A Nanobody Against a Bacterial Antitoxin

The target was a bacterial antitoxin: MAEVTIKIPDDIKDILGEINEMIYVEAVKEIARKKITYVQRRLKEMRKKIAIYEAKYGKSYGEFSQNVPDTLKGHDDWIEWSYLVDIADELAKKIEKLRFLIG

The starting binder was a nanobody, numbered sequentially along its chain: QVQLVESGGGLVQAGGSLRLSCVVSGSVSRILREGWYRQAPGKQRELVAAILSIGSTYYVDSVKGRFTISKDNAKKTVYLQMNSLKPEDTADYFCNLIVGGYGLESVWGQGTQVTVSS

Modelled complex:
Amino acid sequence: MAEVTIKIPDDIKDILGEINEMIYVEAVKEIARKKITYVQRRLKEMRKKIAIYEAKYGKSYGEFSQNVPDTLKGHDDWIEWSYLVDIADELAKKIEKLRFLIG
Amino acid sequence: QVQLVESGGGLVQAGGSLRLSCVVSGSVSRILREGWYRQAPGKQRELVAAILSIGSTYYVDSVKGRFTISKDNAKKTVYLQMNSLKPEDTADYFCNLIVGGYGLESVWGQGTQVTVSS
């Protein structure tokens, strides 16, 4: 069992001291469930944008990155595609952490 | 914060060479592209040369074969080697980064003037 310290408003401190510890864990889990839904929606949006680039070039991001066209359009597309891949990876990792928190 | 400081501009005769430098300082997010833009009086700013973090380069047609973009990651410096300069190359030259953080962001330097006399 690990301890976490948080600051709470003085006006609710006494009430929280009377509530058993299990209610704090369930509150964290409920917040985590709501956050997962939001993060999953964002991830789906990023993957849709990534799929557009995959269709446009007929390649994965990794394959495209090995031989980016030396044109302005190719460079602009690589920049956005690279950014989308980074965001999608971060969101996927956040979902993993939130799922672990829920148990 | 990311700050860009350009140097190496000046007055040069047609056919001459200049090397522009851009020192990148401060907290740097992931750099996706480093580039040089130029703006002549009364004209719109145009991308002259760029290099992606993966090494791919771009040059506008008017400078191909004459200008070379390069970088030195150890010195956090971006260079533009300008050879066979023409009066048409006269402009303010600006260093630019595209960085990934909480969004795609452009960072700009203050510019350095290049004047090519005939």

All structures and binding effects described here came from computation rather than measurement.

The first mutant combined I54T and G100L. The binder's Ile54, in CDR2, had packed against target Ser65 and Trp78, while Gly100, in CDR3, had grazed Tyr83. The pair was flagged for a large predicted affinity loss. No reliable pose emerged, possibly because threonine's hydroxyl suited the tryptophan contact poorly.

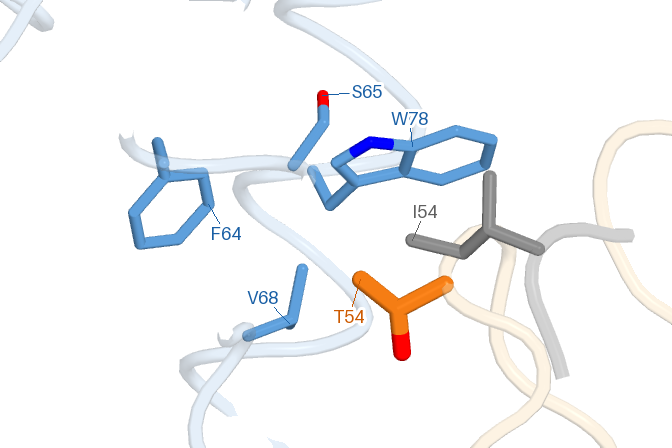
I54T, overlaid on the earlier pose, is shown near target Ser65, Val68 and Trp78, with the old side chain gray, the new one orange and target residues blue. Here and below, any dashes link polar atoms that lie close in one sampled model; the discussion ignores those that don't recur across predictions.

The next mutant paired G100L with S29G, at a CDR1 serine without lasting target contact. Once these were introduced, the modelled interaction weakened sharply. Leu100 packed against target Tyr83 and Asp86, but hydrogen bonds from binder Arg30 to Ser82 and from the Gly103 backbone to Tyr83 disappeared. Gly29 made no steady contact.

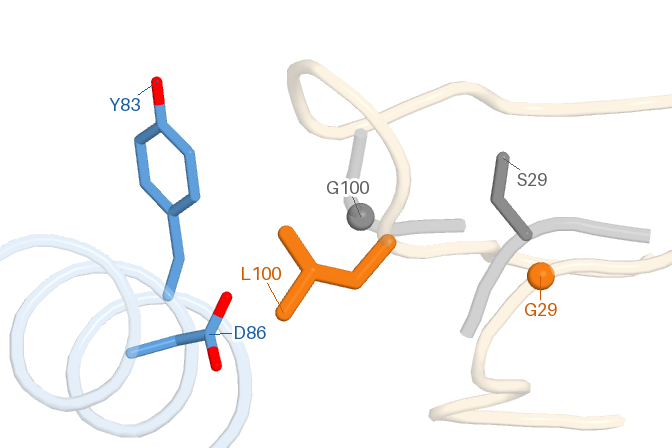
G100L and S29G are shown with target Tyr83 and Asp86.

T57K and G103L replaced a CDR2 threonine that had brushed target Asp70 and His75, and the glycine bonded to Tyr83. Relative to the best design so far, they were predicted to strongly disfavor complex formation. Lys57 found no steady partner and Leu103 only grazed Tyr83. Binder Arg30, Leu52 and Ile54 also lost contacts, suggesting that the longer side chains had unsettled the fit.

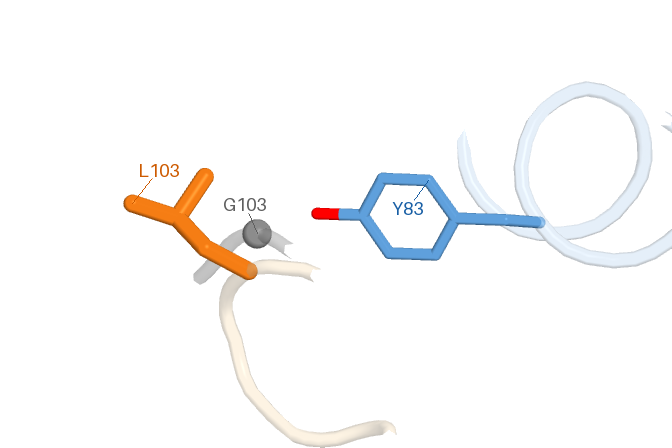
G103L is shown beside target Tyr83.

G100L was then combined with Y102G, both at CDR3 positions that had only skimmed target Tyr83. Predicted affinity went up, and this became the best design so far. Leu100 packed against Tyr83 and Asp86, Gly102 made no steady contact, and binder Ser56 gained a hydrogen bond to target Asp70. The Arg30 and Gly103 hydrogen bonds were lost again, so their loss alone did not explain the earlier result. Removing the bulky tyrosine may have helped the loop accommodate leucine, although neither substitution was tested alone.

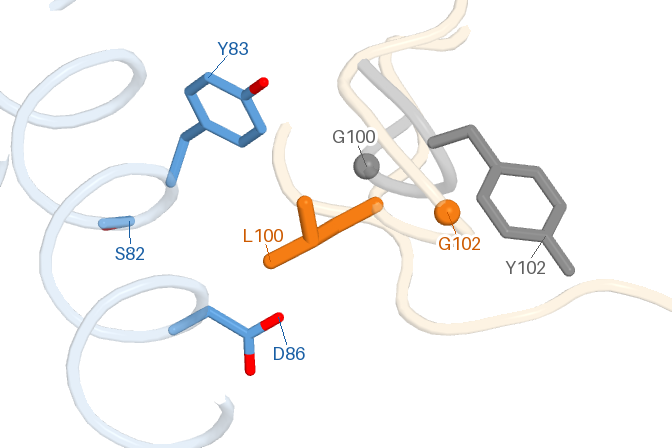
G100L and Y102G are shown with target Ser82, Tyr83 and Asp86.

On this background, I54T was paired with S106E. Ile54 had rested against target Ser65, Val68 and Trp78, whereas Ser106 in CDR3 had no steady partner. Predicted affinity was severely compromised, and no dependable pose was found. This second setback involving threonine suggested that position 54 needed a nonpolar side chain.

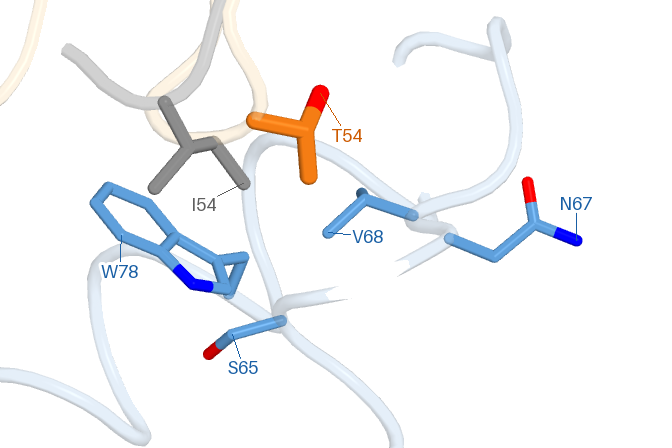
I54T is overlaid on the earlier pose near target Ser65, Val68 and Trp78.

L52M and T57N both altered CDR2, where Leu52 had packed against target His75, Trp78 and Ile79, and Thr57 had lightly touched Asp70 and His75. The result was much poorer predicted binding. Met52 kept only His75, and Asn57 had no steady contact. Binder Arg30 and Ser53 gained contacts, but Ser56 lost its hydrogen bond to His75 and Tyr58 left Thr71. Flexible methionine perhaps filled the site less snugly than branched leucine.

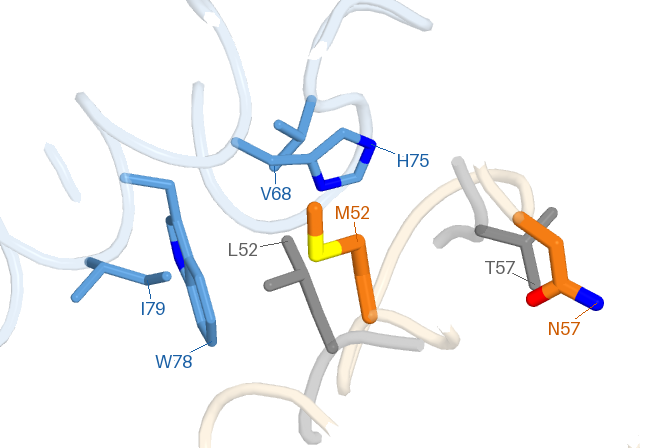
L52M and T57N are shown with target Val68, His75, Trp78 and Ile79.

L100F and G103P changed the leucine lying against target Tyr83 and Asp86 and a glycine grazing Tyr83. The prediction pointed to a large affinity loss, with no convincing pose. The aromatic ring may have been too bulky, or proline may have restricted the CDR3 backbone.

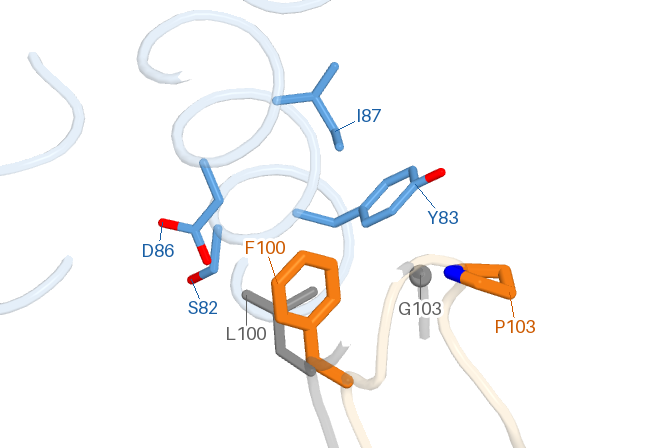
L100F and G103P are shown with target Ser82, Tyr83, Asp86 and Ile87.

R30F replaced a CDR1 arginine in slight contact with target Tyr61 and Asp86, while L52I reshaped the side chain against His75, Trp78 and Ile79. With both in place, the modelled interaction weakened greatly and its geometry became uncertain. Isoleucine's branch nearer the backbone could have spoiled the packing, as could losing a positive charge near Asp86.

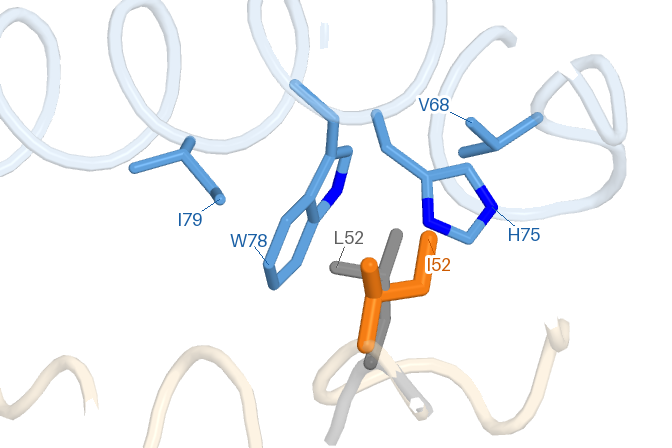
L52I is overlaid on the earlier pose among target Val68, His75, Trp78 and Ile79.

L52E was accompanied by Y58R, at a CDR2 tyrosine that had packed against target Thr71, Leu72 and His75. Together they were predicted to disfavor the complex heavily, and no trustworthy pose resulted. Both put charge where largely nonpolar side chains had packed, probably at the cost of shedding bound water.

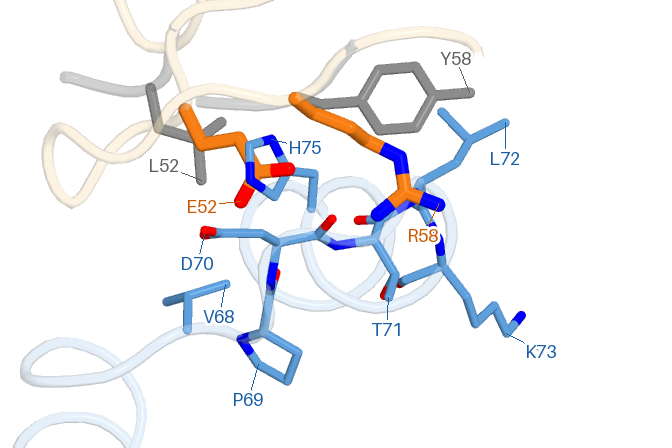
L52E and Y58R are overlaid on the earlier pose near target Val68, Thr71, Leu72 and His75.

L52T came with S56N, at the CDR2 serine hydrogen bonded to target Asp70 and His75. Predicted affinity fell steeply. Thr52 retained His75 and Trp78 but not Ile79. Asn56 traded the serine's bonds for packing and a backbone hydrogen bond at target Val68, which binder Ile54 no longer packed against. Threonine was probably too short, and asparagine may have shifted the loop.

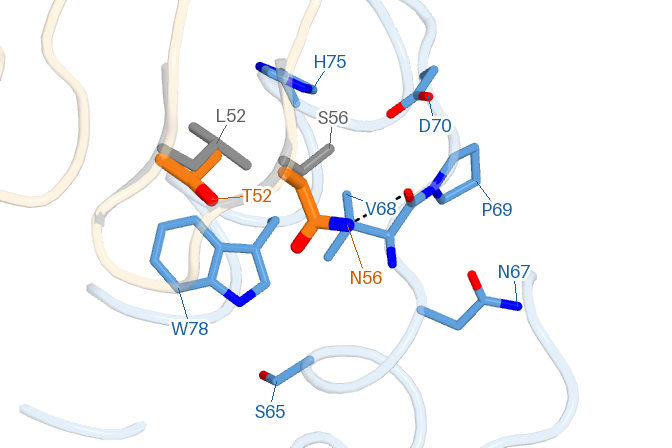
S56N and L52T are shown with target Val68, Asp70, His75 and Trp78.

R33T and L100M replaced a CDR1 arginine packed against target Ile79 and the leucine at Tyr83 and Asp86. Affinity was predicted to be badly compromised, and the binder could not be placed with certainty. Threonine may have lacked the reach of arginine's long hydrocarbon stem.

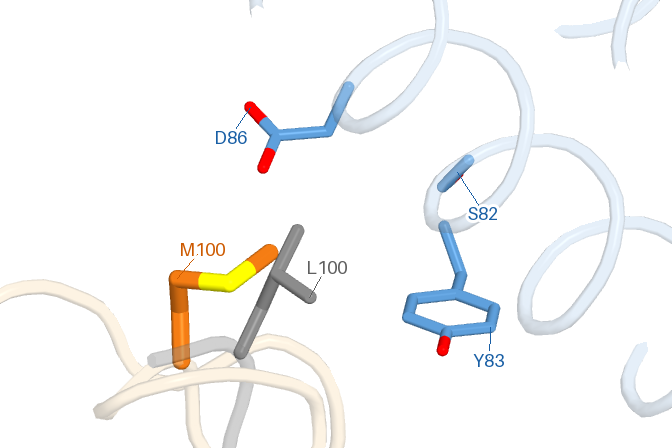
L100M is overlaid on the earlier pose beside target Ser82, Tyr83 and Asp86.

R33V and L100Y addressed the same two contacts. Predicted binding was far poorer, again without a reliable pose. Either a short residue at 33 or an aromatic ring at 100 could have been responsible, since both features had appeared in earlier setbacks.

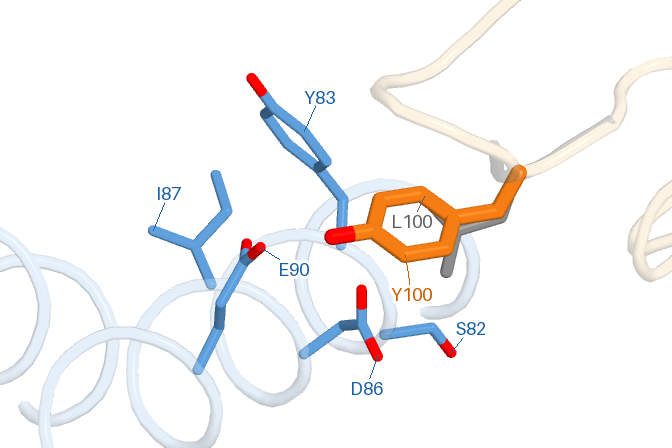
L100Y is overlaid on the earlier pose near target Tyr83, Asp86, Ile87 and Glu90.

S56D altered the serine bonded to target Asp70 and His75, and L104T a CDR3 leucine packed against Ile79 and Tyr83. A large affinity loss was predicted, and the pose was unresolved. Asp56 would likely have repelled Asp70, while Thr104 offered less hydrophobic surface.

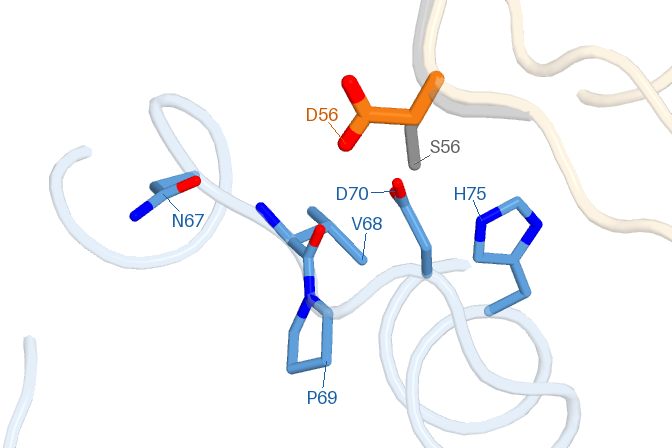
S56D is overlaid on the earlier pose near target Pro69, Asp70 and His75.

S29G, at the serine without a steady partner, was next paired with I54V, at the isoleucine against target Ser65, Val68 and Trp78. The modelled interaction strengthened, making this the best design so far. Gly29 still had no steady contact and Val54 packed only against Trp78, but binder Ser56 gained packing against Val68 and His75 and a hydrogen bond to the Pro69 backbone. Valine, similar in size to threonine but nonpolar, may have let CDR2 settle closer, though a contribution from Gly29 could not be excluded.

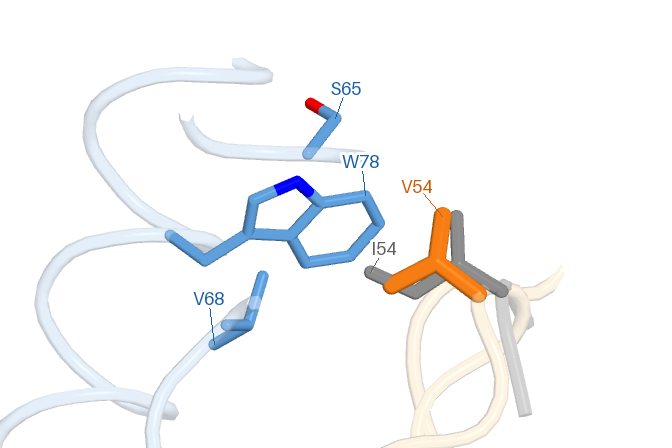
I54V is shown with target Ser65, Val68 and Trp78.

From that design came L52G with S56I. Leu52 had packed against target Val68, His75, Trp78 and Ile79, and Ser56 had bonded to Asp70, His75 and the backbone of Val68 and Pro69. The pair was predicted to strongly disfavor association and gave no credible pose. Glycine presumably left a cavity, and isoleucine had no hydroxyl to sustain the network.

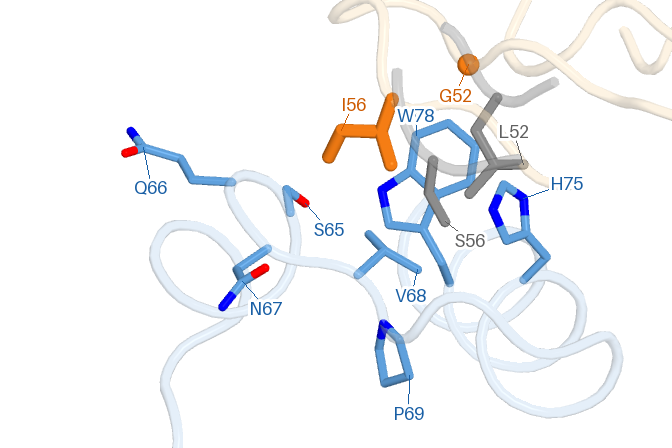
S56I and L52G are shown with target Val68, Pro69, His75 and Trp78.

L52N and L100V replaced that same central leucine and the one against target Tyr83 and Asp86. Predicted affinity dropped markedly. Asn52 kept only Trp78 and Val100 only Tyr83, while binder Leu32 left Trp78 and Ser56 lost its bonds to Val68 and Pro69. Salt bridges formed from binder Arg30 to Asp86 and Arg33 to Asp76, but apparently could not offset these losses.

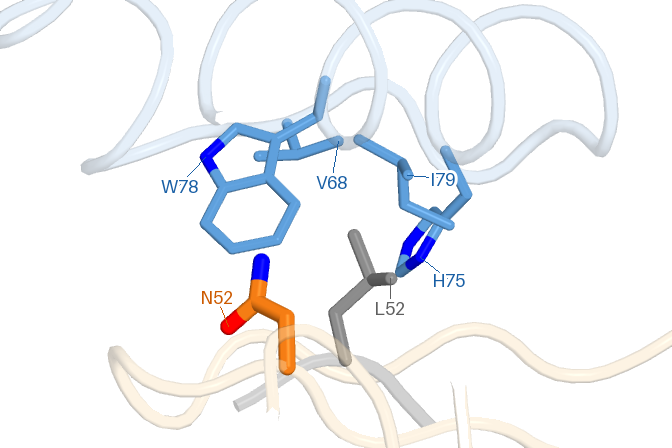
L52N is shown among target Val68, His75, Trp78 and Ile79.

L52F and S53W enlarged the central leucine and its CDR2 neighbor, which had grazed target Trp78. Predicted affinity was greatly compromised, with no settled pose. Two adjacent aromatic side chains probably overcrowded the site.

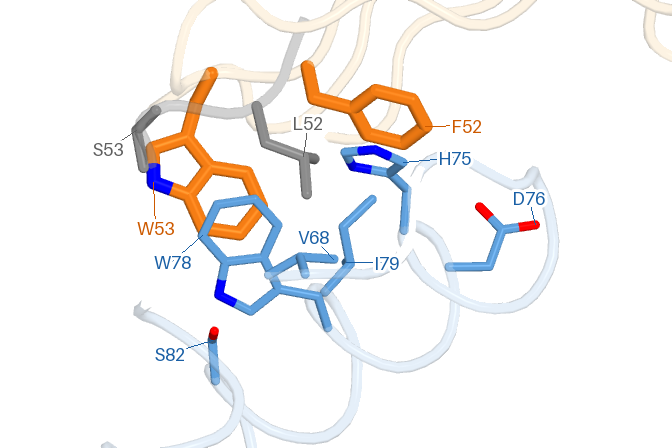
L52F and S53W are shown with target Val68, His75, Trp78 and Ile79.

The best design overall carried S29G, I54V, G100L and Y102G, and was predicted to bind far better than the starting nanobody, with a confidently modelled interface: QVQLVESGGGLVQAGGSLRLSCVVSGSVGRILREGWYRQAPGKQRELVAAILSVGSTYYVDSVKGRFTISKDNAKKTVYLQMNSLKPEDTADYFCNLIVLGGGLESVWGQGTQVTVSS

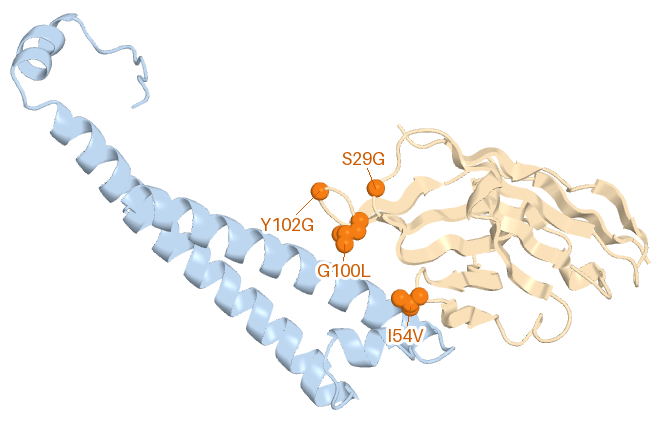
The final complex is shown with the target pale blue, the binder pale orange and the side chains that differ from the start as orange spheres.

The predictions favored close-fitting aliphatic side chains against the target's helical surface. Binder Leu52 lay at the center, against Val68, His75, Trp78 and Ile79, and every mutant that replaced it fared worse. Binder Leu32 and a nonpolar Val54 covered Trp78, while Arg33, Ile98 and Leu104 met Ile79. Leu104 also met Tyr83, as did Leu100, which was favored when accompanied by Gly102. At the target's Val68 to Thr71 loop, the preference was for a small, uncharged Ser56 able to form several hydrogen bonds, supported by the backbone of Thr57 at Asp70 and the ring of Tyr58 against Thr71 and Leu72.

The predictions disfavored charge at binder positions 52, 56 and 58, threonine at 54, aromatic bulk at 52, 53 and 100, shorter residues at 33 and 104, and replacement of Gly103. Because substitutions always came in pairs, these preferences remained inferences, but they suggested preserving the hydrophobic packing and the Ser56 network ahead of adding salt bridges.